Student: A glycine sits mid-helix at this site, offering no side chain among its greasy neighbors. The target is a ParB/RepB/Spo0J family partition protein from Faecalibaculum rodentium.

Its sequence: MATSALRELMRNDDRKVIKIPLDEIHHYAGNFYQDTNPEGFQRKAESIALNIEREGLIHPIEVMKDGQGEYTILSGNTRYKAVSLLFERGIGDGTIEALVHERMDEDAALYRVVSANIQREKTSEEVLMEISILGDEYEQLHKEHKITGRKDEYIAAKLGISQRTIRNYRKKDMEAKAKQASAMGQDAKPPRQPEKPRKRRKPRKLSRKAAVDQLHKHVEKLLPMTVRQLEITEKQPIDPKVADHLGQLIHHYVEIHCILEKEKREENKNESLHDQ

The starting 93-residue minibinder: GFSDEEIVRLFSNPSFLVRLAENGNPDAFEIVAQLPDEKLEEVIEKVIKSREGQSALFELGRKYARKHGNYRLYVRFLKVFARTALRYIRRNR

Folding the sequences together gives this model.
């Protein structure tokens, strides 16, 4: 009975390609790749739209159920955008073929997002983020006795880079953080070098820990501001699109915080059991 | 009718919220969203601890607002939720 039910769940994954309305599919908030090259993303989406128009969508996107009766993209953001562009032009029926996965925990979703992005061109900070995330995955599998070998061998195989390259990325990151920490403590003597024109800031490339810390800080700042905007919205005719976007922001930030805090509580509970 | 205490108990249960959202009955949102602020905060404090519960409650609220073309109750809900969540985050930091 339990084995039969498990087999059915696994077969359902293989058979859960369905058509889903575009407005029921949402981006995964932990996907740090979205902000790195918006012009390139747009151009690729336009190219894929031309191919879809001629040949159809050959590979369904991959989504997970989000617990709200809607879906979160795990793989295929560009294909989703391409189909959306076609629909805006009056082409298609406003749906997209998707392979539907059952809800998975946030670590599993994040690991799957990283795996789906292995082939794209990446910056040094994105590679560092991938190294960190895959290292966390290795540690989980190792604790569960599902994997043997070395962490960096696992990461190297997954990313298609050498262990030496991984060590070089970590060395550079460690050196950069040491220089940054030293500069933060050194405010009495400005550098002698001439002042240069201010350069446009690059999109930030964050470690998993740093991205999580930044999200926590944003949630604490944004929630009071969002309440203020809601109070203003209540006094005016309510724009449905604004209300929907504010609701999604609130839900997203609070959900991420609660997931991270749950992990913290489990660590504290395990510590307490070891002390007993 | 249900008393406020019965509404709090039911809507604080994530499985109940998920079944409501899956059944596509967003009118139930009006029941919980009209609670006094203190009671709605009590529901939210329980719901925040469950990803499934959060997702279901927001889905109900969104669908209720779209169905009725009436975003005032949803916006009030968002305001109370955000304030409750901020207290929760600060307390559990």
């Amino acid at each position: 009975m339990a084995t039969s039910a498990l087999r059915e769940l696994m077969r359902n994954d293989d058979r859960k390609v369905i058509k889903i309305p575009l407005d029921e599919i949402h981006h995964y908030a932990g996907n740090f790749y979205q902000d790195t090259n918006p012009e390139g993303f747009q151009r690729k989406a336009e190219s894929i739209a031309l191919n879809i128009e001629r040949e159809g969508l050959i590979h369904p996107i991959e989504v997970m159920k989000d617990g709200q009766g809607e879906y979160t993209i795990l793989s295929g953001n560009t294909r989703y955008k391409a189909v959306s562009l076609l629909f805006e032009r009056g082409i298609g029926d406003g749906t997209i073929e998707a392979l539907v996965h059952e809800r998975m925990d946030e670590d599993a979703a994040l690991y799957r997002v990283v795996s789906a992005n292995i082939q794209r061109e990446k910056t040094s900070e994105e590679v560092l983020m991938e190294i960190s995330i895959l290292g966390d995955e290795y540690e989980q599998l190792h604790k569960e006795h599902k994997i043997t070998g070395r962490k960096d061998e696992y990461i190297a195989a997954k990313l298609g880079i050498s262990q030496r390259t991984i060590r070089n990325y970590r060395k550079k990151d460690m050196e950069a953080k040491a220089k940054q920490a030293s500069a933060m403590g050194q405010d009495a003597k400005p550098p002698r070098q001439p002042e240069k024109p201010r350069k446009r800031r690059k999109p930030r490339k964050l470690s998993r820990k740093a991205a999580v810390d930044q999200l926590h800080k944003h949630v604490e700042k944004l929630l009071p501001m969002t309440v203020r905007q809601l109070e203003i919205t209540e006094k005016q005719p309510i724009d449905p699109k604004v209300a929907d976007h504010l609701g999604q922001l609130i839900h997203h930030y609070v959900e991420i915080h609660c997931i991270l805090e749950k992990e913290k509580r489990e660590e504290n509970k395990n510590e307490s059991l070891h002390d007993q | 009718g249900f008393s406020d205490e019965e509404i709090v108990r039911l809507f604080s249960n994530p499985s109940f919220l998920v079944r409501l959202a899956e059944n596509g009955n967003p009118d139930a949102f009006e029941i919980v969203a009209q609670l006094p602020d203190e009671k709605l905060e009590e529901v939210i404090e329980k719901v925040i601890k469950s990803r499934e519960g959060q997702s279901a409650l927001f889905e109900l609220g969104r669908k209720y607002a779209r169905k009725h073309g009436n975003y005032r109750l949803y916006v009030r809900f968002l305001k109370v939720f955000a304030r409750t969540a901020l207290r929760y985050i600060r307390r559990n930091r």

Tutor: That is Gly247. Substitutions are always in the binder, and any residue numbered above 93 is the target's. All structures and binding effects here are computational predictions, with no measurements behind them. The best design so far serves as the reference.

Student: Is Leu78Tyr + Lys79Arg a gain-of-affinity substitution?

Tutor: No, predicted affinity drops sharply. In the binder's last helix, Leu78 rests against target Leu230, Gly247 and Ile250, while Lys79 forms a salt bridge with Glu234. The variant has no reliable placement. Arginine keeps the charge, so I suspect the bulky tyrosine.

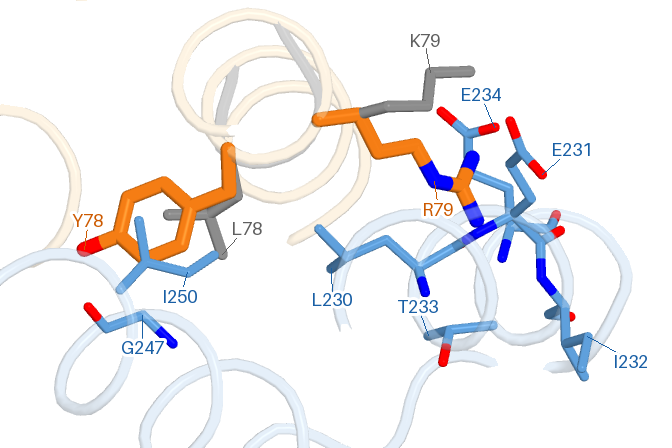
Leu78Tyr + Lys79Arg overlaid on the earlier pose near Leu230, Glu234 and Gly247, with old side chains gray, new ones orange and target residues blue. Dashes in these pictures mark polar contacts in a single prediction; the text counts only contacts that most of the models share.

Student: Should Tyr74Arg + Phe81Tyr be considered a gain-of-binding variant?

Tutor: No, it is predicted to lose binding. Tyr74 only grazes the target, whereas arginine pairs with Asp244. But Tyr81 keeps only Ile250 of phenylalanine's two partners, losing Val254, and the pose shifts. Its hydroxyl may suit that nonpolar patch poorly.

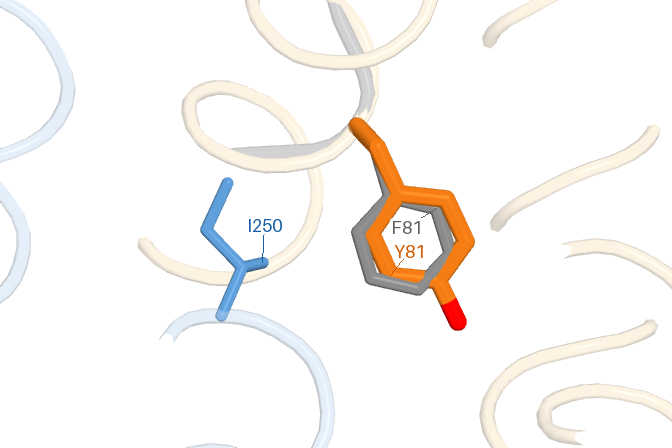
Phe81Tyr beside target Ile250, with the old binder overlaid on the new pose.

Student: Does Phe58Leu + Tyr74Leu make the association less stable?

Tutor: Yes, far less stable in the prediction, with no dependable pose. Phe58, in the binder's fifth helix, lies against target His251. Leucine lacks that flat face, though losing either ring could be responsible.

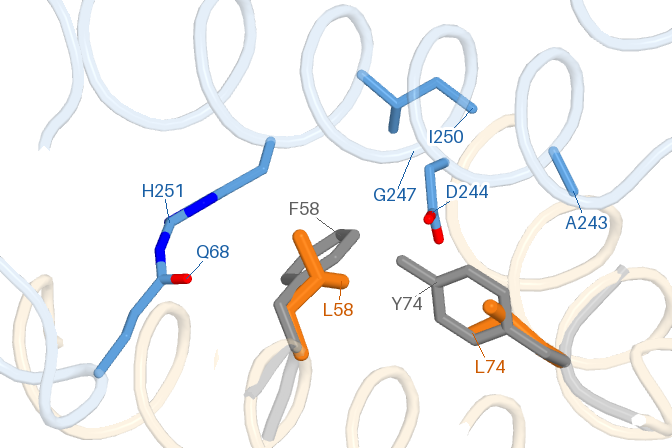
Phe58Leu + Tyr74Leu overlaid on the earlier pose near target Asp244, Gly247 and His251.

Student: Does binding get worse or better with Arg72Lys + Tyr74Trp + Arg93Lys?

Tutor: Worse, by prediction. Lys72 loses arginine's faint touch on the target, Trp74 hydrogen-bonds to the Ala243 backbone, and Lys93 keeps the Glu220 salt bridge. Binder Ala85 leaves Val254, but the contacts offer no clear explanation.

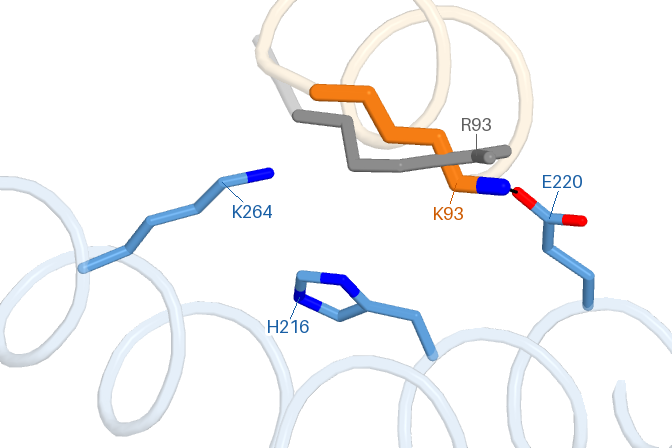
Arg93Lys near target His216, Glu220 and Lys264, with the old binder overlaid on the new pose.

Student: Does Arg66His + Val75Asp + Leu86Gln raise affinity?

Tutor: No, computed affinity falls, and the pose is uncertain. In the reference, Arg66 pairs with target Asp244, Val75 contacts Glu234 and Ile238, and Leu86 covers Pro224. The substitutions remove a dependable positive charge, put an acid beside an acid, and make a greasy contact polar. Any could hurt.

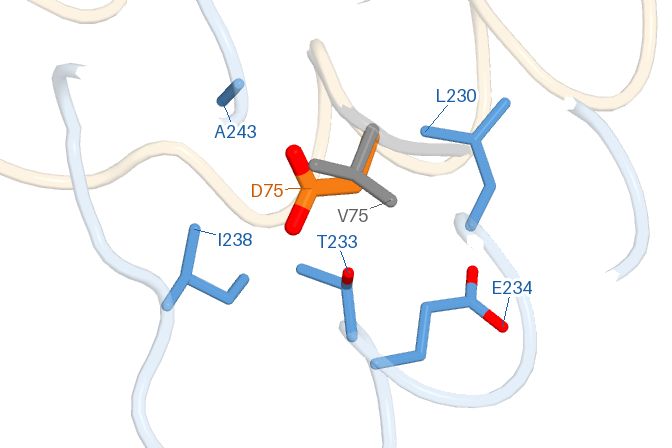
Val75Asp overlaid on the earlier pose near target Glu234 and Ile238.

Student: Would Ser55His + Ile89Asn count as gaining binding?

Tutor: No, it loses predicted binding and lacks a convincing pose. Ser55 brushes target His251 and Glu255, while Ile89 leans on Glu220 and His257. Histidine may crowd the first spot, or asparagine may be too polar for the second.

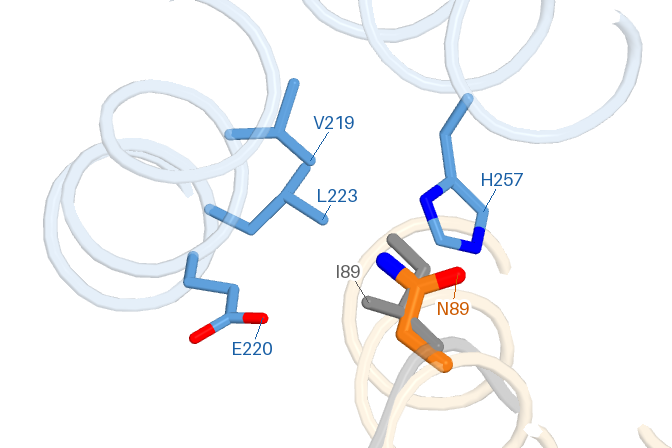
Ile89Asn overlaid on the earlier pose near target Glu220, Leu223 and His257.

Student: Is the association less stable with Val75Ser + Leu78Lys?

Tutor: Yes, the modelled association is much weaker, with no trustworthy pose. Serine offers target Ile238 less nonpolar surface than valine, and lysine would bring a charge between Leu230 and Ile250, where shedding water is probably costly.

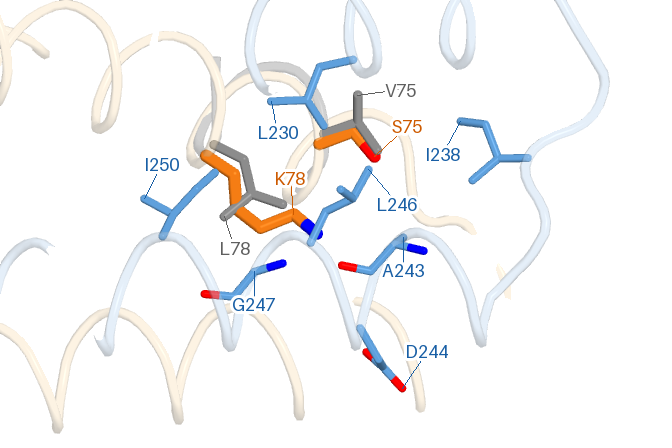
Val75Ser + Leu78Lys overlaid on the earlier pose near target Leu230, Ile238 and Ile250.

Student: Is binding worse or better with Ser15Asp + Gln54Tyr + Ile89Val?

Tutor: Better, the prediction says, so this becomes the reference. Gln54 only skims the target, whereas tyrosine settles on His251 and Val254. Val89 keeps isoleucine's partners and adds Val219 and Leu223. Position 15 makes no lasting contact either way. Improved packing at 54 or 89 is plausible, though neither is isolated.

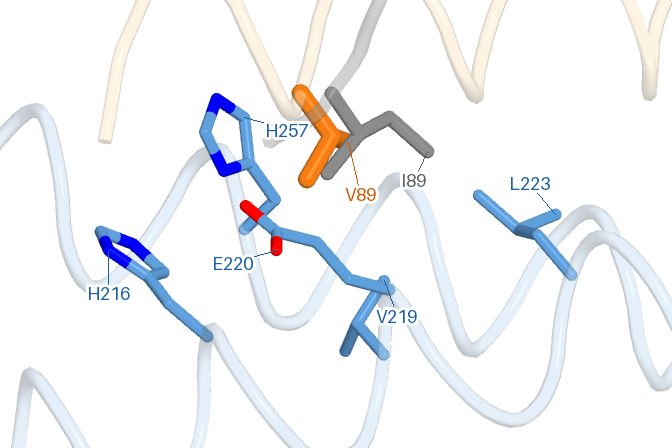
Ile89Val among target Val219, Glu220, Leu223 and His257.

Student: Is Asn25Asp + Leu78Ile + Ala82Val a gain in affinity?

Tutor: No, expected affinity falls steeply, and no reliable pose emerges. Asn25 has no steady target contact, but Leu78 and Ala82 face the patch around Ile250. Isoleucine and valine both branch next to the backbone, so they may fit badly despite being greasy.

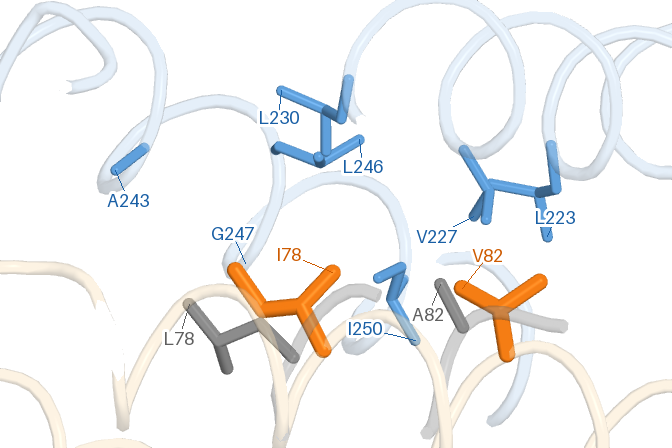
Leu78Ile + Ala82Val near target Leu230, Gly247 and Ile250.

Student: Should Ala82Gly + Arg83Lys be considered a gain-of-binding variant?

Tutor: Yes, it gains predicted binding and becomes the reference. Glycine gives up alanine's packing on target Ile250, while Lys83 keeps arginine's Val227 contact and Glu231 salt bridge. The contacts don't explain the gain; perhaps dropping a methyl lets the helices settle.

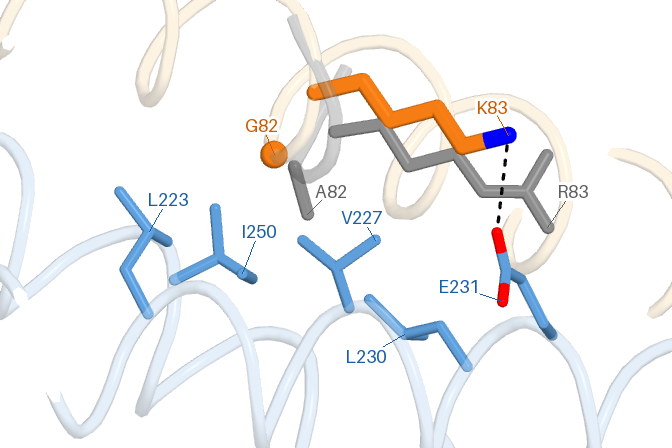
Ala82Gly + Arg83Lys near target Val227, Glu231 and Ile250.

Student: Does Tyr54Glu + Lys79Ser destabilize the association?

Tutor: Yes, greatly, as modelled. Glu54 still touches target His251 and Val254 but loses Glu255 and Cys258. Ser79 cannot form lysine's salt bridge with Glu234, and the pose shifts. Both changes make the binder more negative against an acidic surface, a likely penalty.

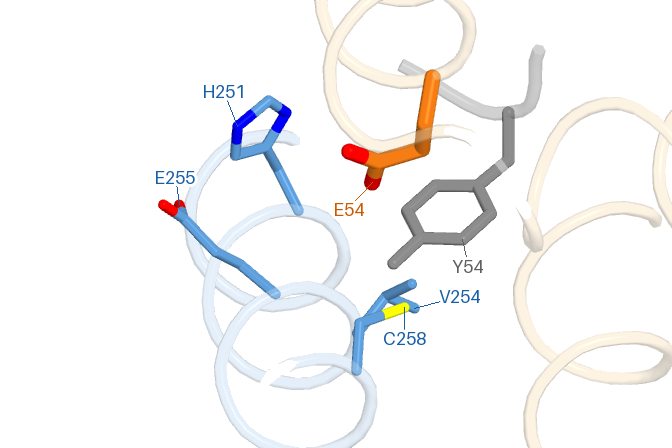
Tyr54Glu near target His251, Val254, Glu255 and Cys258.

Student: Does Glu22Tyr + Lys83Met make binding worse or better?

Tutor: Worse, by prediction. Methionine keeps the packing on target Val227 but forfeits the Glu231 salt bridge, suggesting that the charge matters. Tyr22 also loses glutamate's marginal contact, so the blame may be shared.

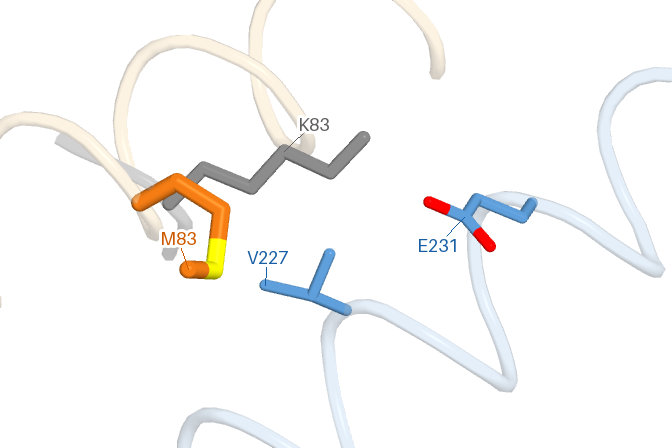
Lys83Met beside target Val227 and Glu231.

Student: Is Asn25Tyr + Tyr88Asp a gain-of-affinity substitution?

Tutor: Yes, predicted affinity improves, making this the reference. Unlike asparagine, Tyr25 reaches from its loop to target Ala5 and Leu9. Asp88 replaces tyrosine's packing on His257 with a hydrogen bond. Either may help, even though binder Arg66 loses its Asp244 salt bridge.

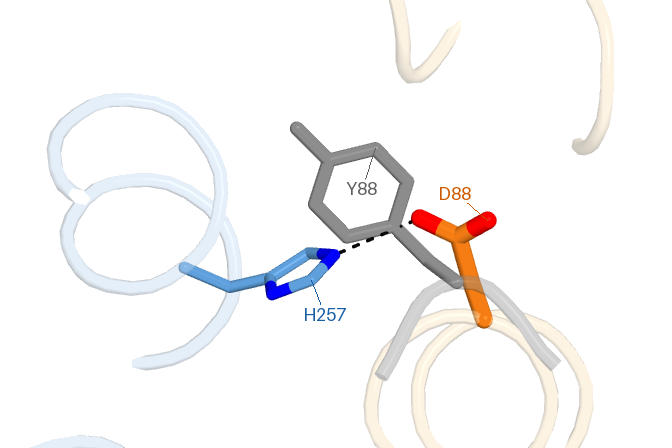
Tyr88Asp beside target His257.

Student: Does Val18Gln + Asn23Tyr gain binding?

Tutor: No, computed binding is about neutral, so the reference stays. Position 18, in the binder's second helix, holds no steady contact before or after. Tyr23 loses asparagine's packing on target Leu9, which seems dispensable.

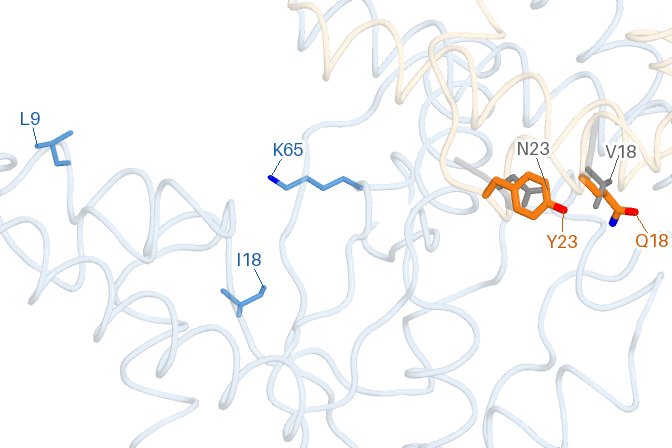
Val18Gln + Asn23Tyr near target Leu9, Ile18 and Lys65.

Student: Does Phe2Leu + Lys79Arg + Arg93Ser make the association less stable?

Tutor: No, predicted stability is about the same, and the reference stands. Leu2 loses phenylalanine's contacts with target Thr3, Leu6 and Arg7, and Ser93 drops the Glu220 salt bridge, while binder Arg66 regains Asp244. Arg79 preserves the Glu234 pairing, which supports suspecting Leu78Tyr in the first design.

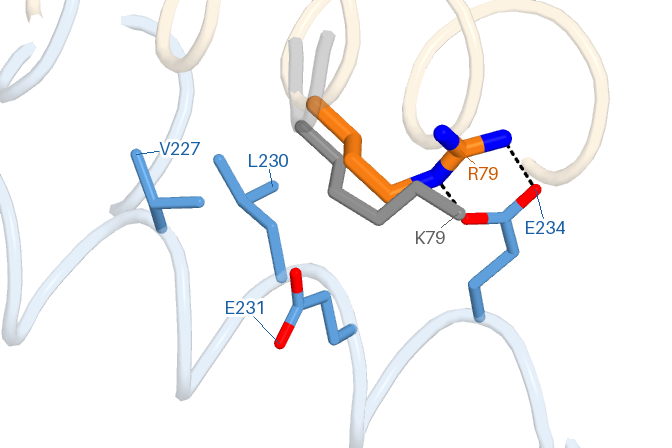
Lys79Arg near target Glu231 and Glu234.

Student: Does binding get worse or better with Phe16Tyr + Leu20Ala?

Tutor: Neither, by prediction. In the reference, Phe16 covers target Leu6 and Met10, and Leu20 covers target Leu6 and Leu9. Both replacements let go and the pose shifts, suggesting that this patch contributes little.

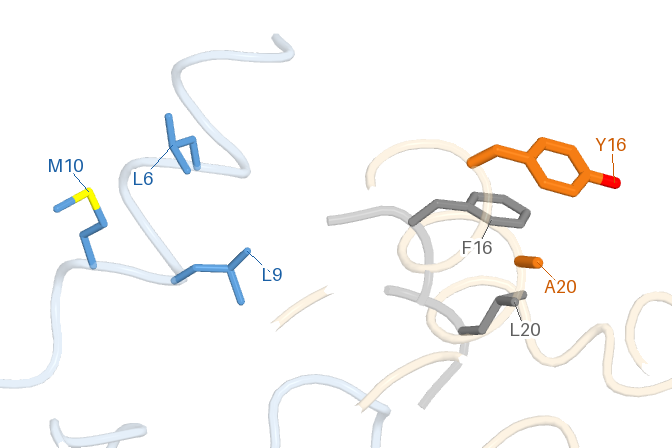
Phe16Tyr + Leu20Ala near target Leu6, Leu9 and Met10.

Student: Which design is best overall?

Tutor: The one carrying Ser15Asp + Asn25Tyr + Gln54Tyr + Ala82Gly + Arg83Lys + Tyr88Asp + Ile89Val. It has a confident pose and is predicted to bind far better than the start.

Its sequence: GFSDEEIVRLFSNPDFLVRLAENGYPDAFEIVAQLPDEKLEEVIEKVIKSREGYSALFELGRKYARKHGNYRLYVRFLKVFGKTALRDVRRNR

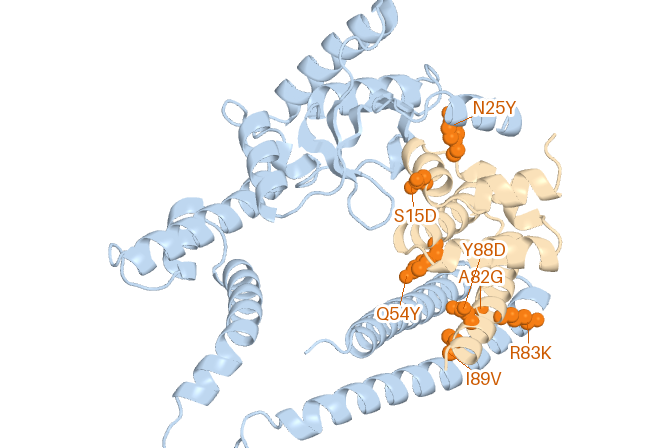
The whole final complex, target pale blue and binder pale orange, with side chains that differ from the start as orange spheres.

Student: What does this target want from a binder?

Tutor: The predictions favor nonpolar packing flanked by positive charge, though substitutions come in groups, so each assignment is an inference. On the binder, keep Leu78 against target Leu230 and Gly247, with a tiny residue at 82. Place aromatics at 54 and 58 around His251, and phenylalanine at 81 by Val254. Keep 75, 86 and 89 nonpolar, and use lysine or arginine at 79 and 83 for Glu234 and Glu231.

Tyr25 on the target's first helix and Asp88 at His257 are favored together, while other contacts with that first helix look more forgiving. Avoid bulk, charge or branching near the backbone at 78, polar replacements in the greasy core, and lost positive charge opposite Glu231 and Glu234.